Scientist: The target is small ribosomal subunit protein eS6 from Halorubrum: MAEFKVVVADPETGETFQREVDGQDANRFLGRDVGDEIGGDAVGLPDHTVEVTGGSDETGRPMREDVSGTRLKELLLEGGVGFKPSREGERKRITVRGREIADDVAQINVSVVDGEGDVAAAFEDDE

The starting minibinder is: GDDDDEDAREFARLYNLYNTKAYIVLNRLARGGRATPEEIRRALAFWRYFGYGESYRRLRRALRR

Structure prediction before any mutation:
Amino acid sequence: MAEFKVVVADPETGETFQREVDGQDANRFLGRDVGDEIGGDAVGLPDHTVEVTGGSDETGRPMREDVSGTRLKELLLEGGVGFKPSREGERKRITVRGREIADDVAQINVSVVDGEGDVAAAFEDDE
Amino acid sequence: GDDDDEDAREFARLYNLYNTKAYIVLNRLARGGRATPEEIRRALAFWRYFGYGESYRRLRRALRR
Repeated sequence: MAEFKVVVADPETGETFQREVDGQDANRFLGRDVGDEIGGDAVGLPDHTVEVTGGSDETGRPMREDVSGTRLKELLLEGGVGFKPSREGERKRITVRGREIADDVAQINVSVVDGEGDVAAAFEDDE
Repeated sequence: GDDDDEDAREFARLYNLYNTKAYIVLNRLARGGRATPEEIRRALAFWRYFGYGESYRRLRRALRR
């Protein structure tokens, strides 16, 4: 049932890659939190390790590392979407989603944190 | 409505984009790499507006050494 779009970032190059994961690979993410390290074989990088850095649920709510579980929380944050306040001190009420990956998550962001080899090569041909 | 759905999708897109960019900087620095001043400012701005947390503190520590 779980199906995720996973965005993989390579910090060395600044490039990002996308892969949809389901089935056994998606199960590698269930129950993990933002901040966890996961073996890269779940995203086609068996010689690498990735860190979960964020994501969003099916309605676009951002996951937040300091909110536990899968719950929702309203926060007052400075500025608007895109990180530019209309005026100093302006706040926007934003609903965030907890750090734990579950079936309601649509996108997971990961970053390569260990391993050797050309990350881009792993995404040349996914068929 | 339709406009509300488009706003939510755009917000999610921008959040995920800047979240990814911020962690590229953080993880590059954590591995002993370098980031430009503009990349660092962008990462700091992301966490300033999204809310400070452990990842922000990790970035601050990496910038000291």

Colleague: All structures and binding outcomes here are computed predictions, not measurements.

Scientist: Is the candidate with binder changes Y18K, T20E, F46Q and R58K going to bind worse?

Colleague: Yes, it is predicted to bind far worse. Originally, binder Y18 and F46 rest against target F83, T20 grazes the target's strands, and R58 pairs with target E51. The candidate has no reliable placement. Losing aromatic cover for F83 may hurt, but no single change can be blamed.

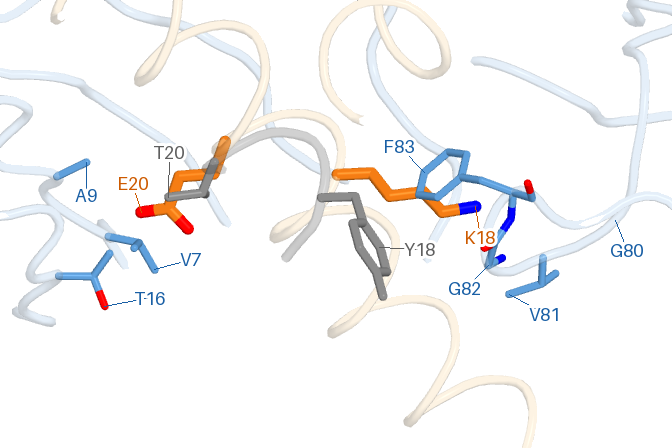
Y18K and T20E on the earlier pose near target F83 and T16, with old side chains gray, new ones orange and target residues blue. Only one of the repeated predictions is pictured each time, with dashes for its possible hydrogen bonds; the description keeps to bonds found in a majority of the models.

Scientist: What would you anticipate from F11E, Y15F, N19F and I24V?

Colleague: A large predicted decline, with no dependable pose. Binder F11 originally sits among target P62, V81 and I94, a greasy setting that probably suits glutamate poorly. The new phenylalanines cannot make the side-chain hydrogen bonds of Y15 and N19, and valine offers less bulk toward target A9 and G14.

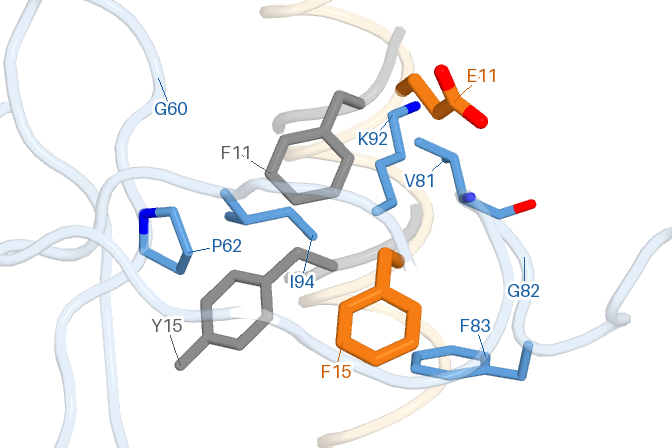
Y15F and F11E on the earlier pose, near target P62, V81 and I94.

Scientist: How should Y15F alone rank against the running best?

Colleague: Far below it in predicted binding, so the starting design stays. The ring still meets target P62, but loses its contact with G55 and the hydrogen bond to the M63 backbone. Only a hydroxyl is removed, which suggests that this group helps anchor the binder's first helix.

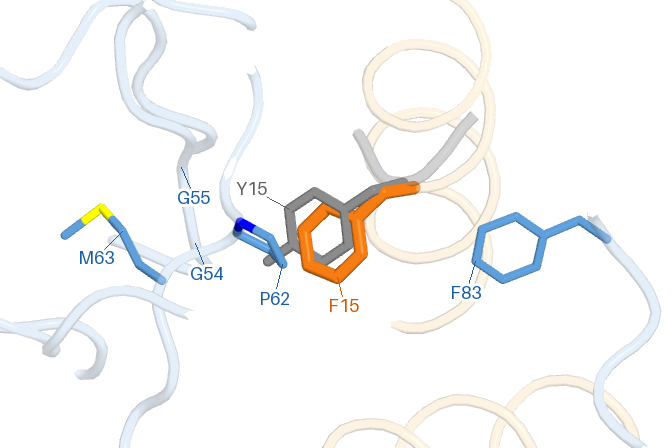
Y15F beside target G55, P62 and M63.

Scientist: Judge N16Q, L17E, N27H and G53P together: does binding drop?

Colleague: No, predicted binding climbs sharply, and this becomes the running best. Binder H27 keeps the asparagine's hydrogen bonds to target E51 and S111 while adding packing against E51 and V113. P53 lies against target E65 and D66, where glycine only brushed E65, and may stiffen the start of the third helix. Q16 bonds to target S56 and Q107 instead of S56 and N109, while position 17 makes no lasting contact either way. Elsewhere, binder D4 and D7 gain salt bridges to target R93 and K92. The credit belongs to the four changes as a set.

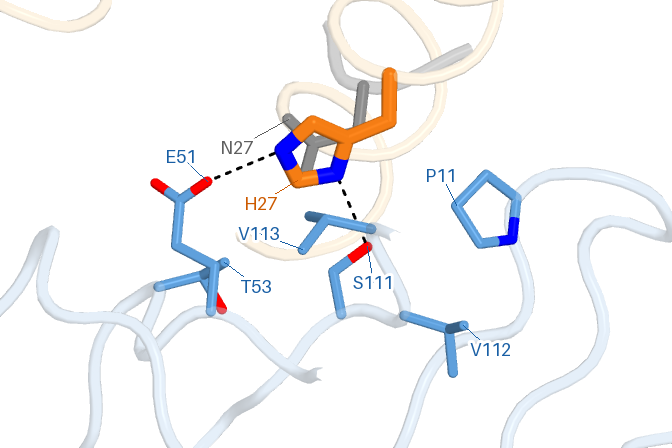
N27H among target P11, E51, S111 and V113.

Scientist: Are D4Y, A8E, Y23W and Y49F together enhancing, neutral or detrimental?

Colleague: Detrimental to predicted affinity. Binder Y4 gives up the salt bridge to target R93, and F49 loses the tyrosine's hydrogen bond to the target's E78 backbone and its packing with L77 and E78. E8 and W23 gain bonds to the backbone of target T95 and T53, apparently too little compensation.

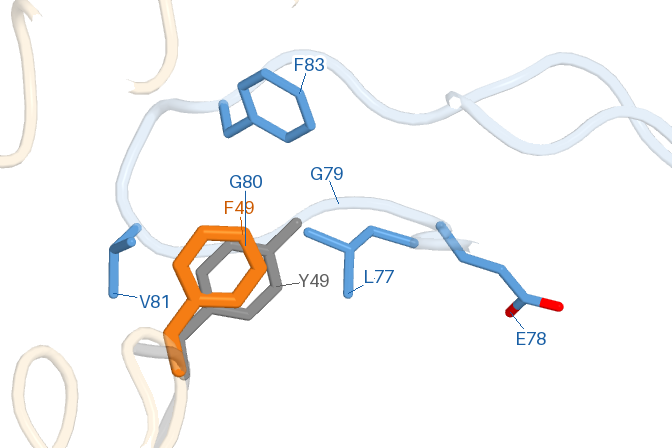
Y49F near target L77, E78, V81 and F83.

Scientist: Is E10H going to bind worse?

Colleague: Yes, worse in the prediction. Both side chains touch target F83, but only the glutamate hydrogen-bonds to the K84 backbone. A carboxylate is a good acceptor for a backbone amide, and histidine probably cannot reproduce that geometry.

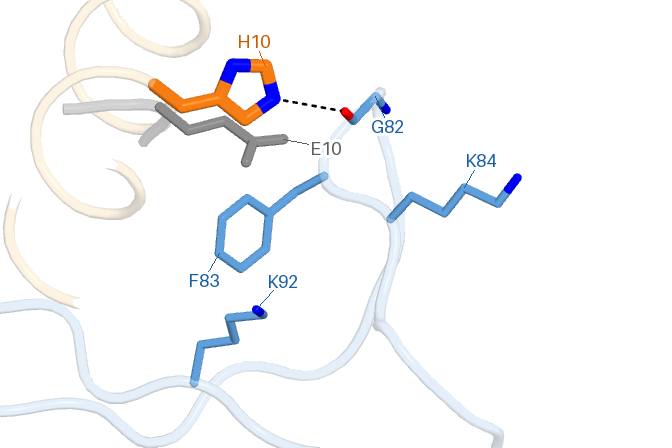
E10H beside target F83 and K84.

Scientist: If you tried Y15V, Q16D, N19H and T20D, what would you expect?

Colleague: A steep decline in modelled binding. Binder V15 still touches target P62, but lacks the tyrosine's hydrogen bond, which in the running best goes to the G55 backbone. D16 loses the bonds to target S56 and Q107. H19 and D20 add bonds to target T53 and N109, but these seemingly cannot replace the lost anchors.

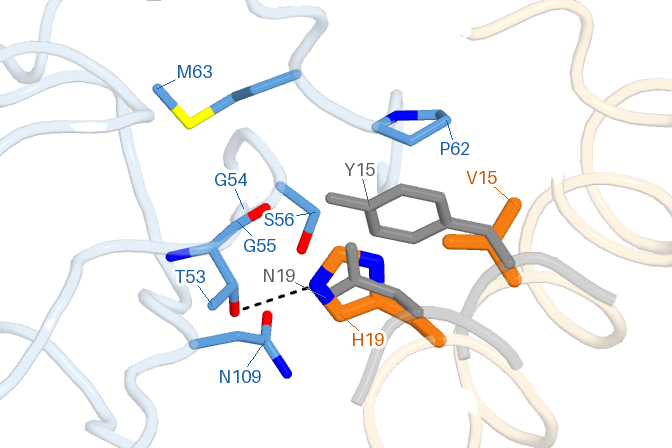
N19H and Y15V near target T53, G55, P62 and N109.

Scientist: Where does the candidate with Y15N, I24L, F46L and E54Q rank?

Colleague: Far below the running best in predicted binding, with no trustworthy pose to inspect. Beforehand, binder I24 fits against target A9, P11 and G14, F46 skims target V81, and E54 bonds to target E65 through its own backbone. Losing Y15 again is a plausible cause, though the other changes may contribute.

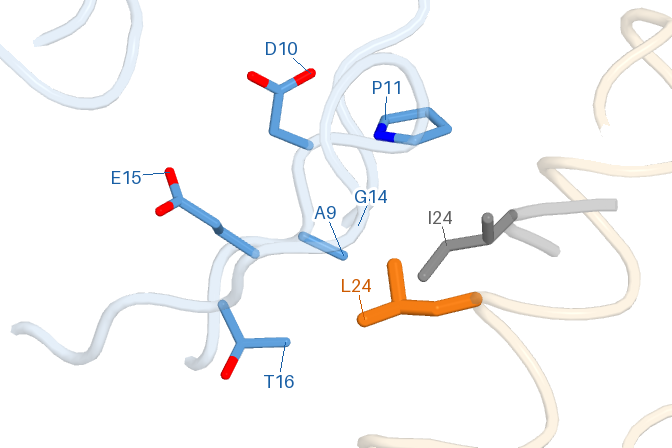
I24L near target A9, P11 and G14.

Scientist: Does binding drop with D7E?

Colleague: Yes, computed binding drops sharply. The salt bridge to target K92 survives, but the packing against it goes, as do binder D4's bridge to target R93 and the contacts of binder E10 and F11 with target F83. One extra methylene may displace this end of the helix, despite preserving the charge.

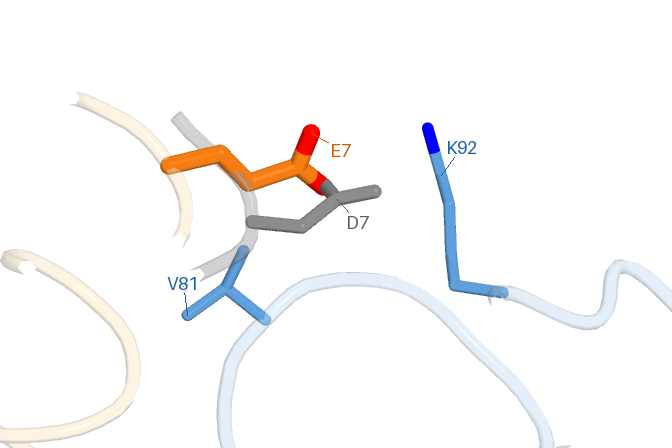
D7E near target K92 and V81, with the old binder laid onto the new pose.

Scientist: How would you classify the effect of N19Q?

Colleague: Neutral for predicted affinity, so N19 stays. Glutamine keeps the bond to the target's T53 backbone and adds hydrogen bonds and packing with T53 and N109. Meanwhile binder E10, F11 and L14 lose touch with target F83, which may offset the gain.

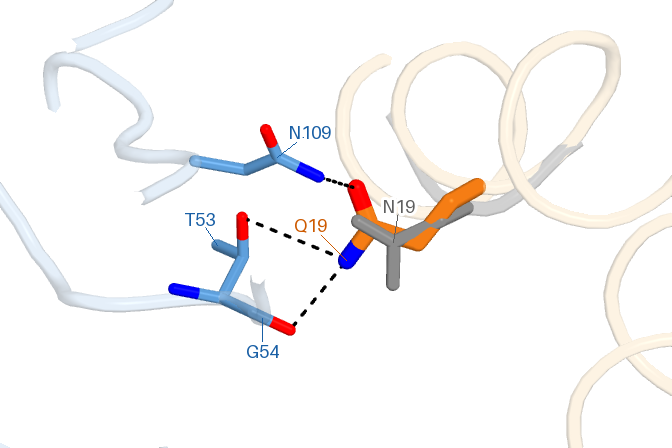
N19Q beside target T53, G54 and N109.

Scientist: Will the candidate with F11A, Q16N, T20A and V25T bind worse?

Colleague: Yes, it is predicted to. Binder F11 nestles among target P62, L77, F83, I94 and V96, whereas alanine only grazes V81 and G82, probably leaving that hydrophobic patch unfilled. N16 trades target Q107 for N109 as a bonding partner, and positions 20 and 25 make little or no contact either way. F11A is a likely cause, but is not isolated here.

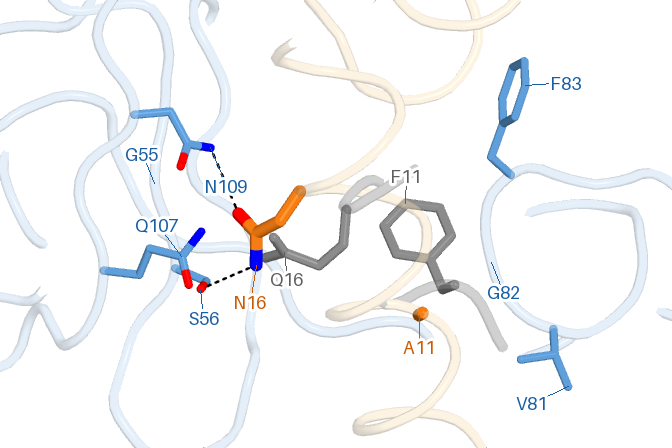
F11A and Q16N near target V81, F83, S56, Q107 and N109.

Scientist: What outcome would you anticipate for F50H?

Colleague: A large decline in predicted binding. The phenylalanine only brushes target R64, while H50 bonds to it through its own backbone and touches target V81, so the local contacts don't explain the result. Perhaps the more hydrophobic ring helps position the binder's second helix.

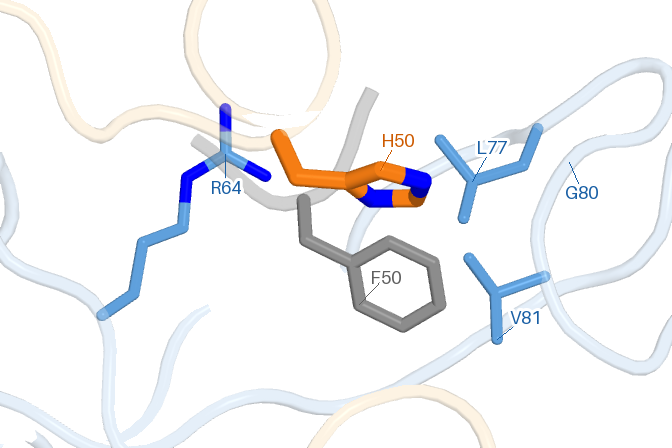
F50H near target R64, L77 and V81.

Scientist: How should F11Y rank against the running best?

Colleague: Above it in predicted binding, so it is carried forward. Tyrosine retains the packing with target P62, L77, I94 and V96, though not F83, and adds a hydrogen bond to R64. The ring appears to fill the hydrophobic patch while its hydroxyl serves a polar neighbour. Binder D4's salt bridge to target R93 disappears, so that pairing seems dispensable.

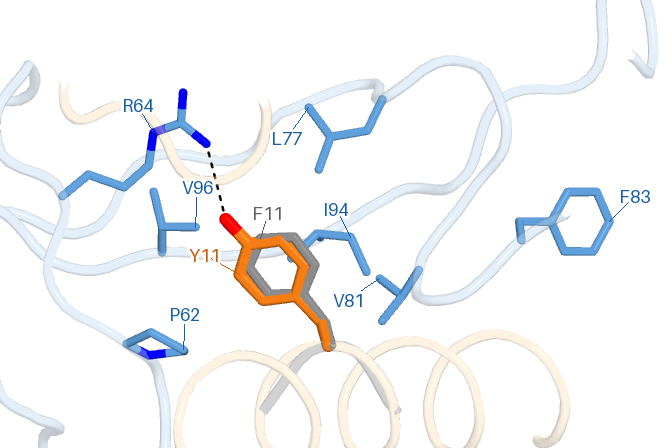
F11Y among target P62, R64, L77, I94 and V96.

Scientist: Judge G51I: does binding drop?

Colleague: Yes, it falls steeply in the prediction. This binder loop glycine makes backbone-to-backbone hydrogen bonds with target E65 and D66. Isoleucine replaces them with a contact to R64, and neighbouring binder Y52 comes away from target V34 and M63. A branched side chain probably prevents a loop shape that glycine allows.

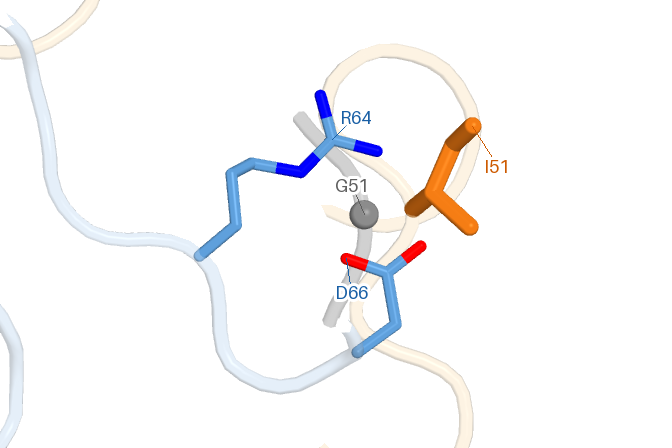
G51I beside target R64 and D66.

Scientist: Is A8Q enhancing, neutral or detrimental?

Colleague: Neutral for computed affinity, and it is not kept. Alanine hardly reaches target I94, while glutamine lies against I94 and T95 and bonds to the T95 backbone. The cost of ordering and desolvating a flexible side chain may cancel that benefit.

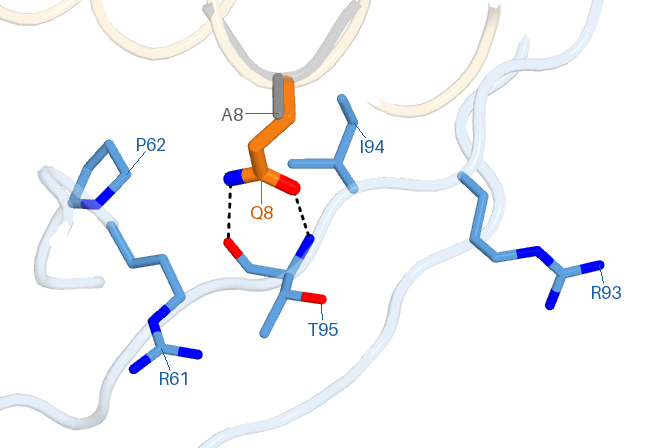
A8Q near target I94 and T95.

Scientist: Is Y23F going to bind worse?

Colleague: No, it is predicted to bind about equally, and Y23 stays. Either ring rests on target T53. Unlike the hydroxyl of binder Y15, this one has no hydrogen bond to the target, which probably explains why it can go.

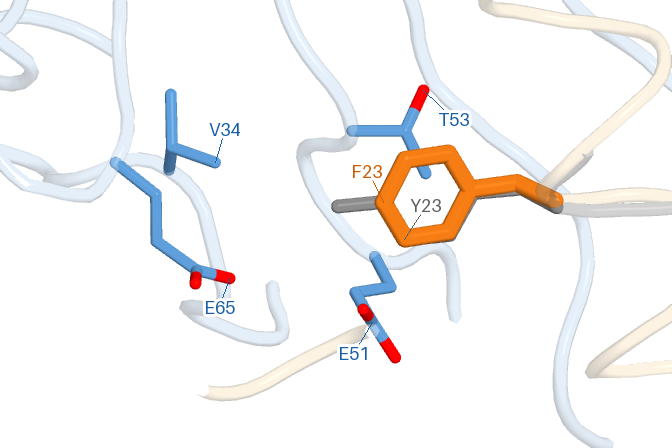
Y23F near target T53 and E51.

Scientist: Which design is best overall?

Colleague: The one carrying F11Y, N16Q, L17E, N27H and G53P, predicted to bind far better than the start: GDDDDEDAREYARLYQEYNTKAYIVLHRLARGGRATPEEIRRALAFWRYFGYPESYRRLRRALRR

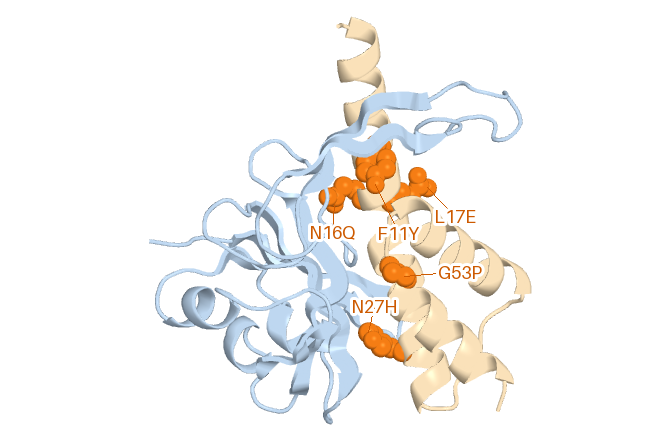
The final complex, with the target pale blue, the binder pale orange and side chains that differ from the start as orange spheres.

Scientist: What does this target want from a binder?

Colleague: The predictions favor a first helix whose aromatic rings both pack and hydrogen-bond: Y11 in the target's hydrophobic patch, reaching R64, and Y15 against target P62, reaching the backbone. They prefer a short acid at binder position 7, facing target K92, and glutamate over histidine at 10. Polar Q16 and H27 along the target's strands and rigid P53 are favored as part of a group. In the binder, phenylalanine at 50 and glycine at 51 are worth keeping, the latter for backbone pairing with target E65 and D66.

They argue against removing the Y15 hydroxyl, lengthening D7, adding bulk at 51 and probably shrinking or charging position 11. Binder positions 8, 19 and 23 tolerate the single changes tried, but the extra contacts at 8 and 19 bring no predicted gain.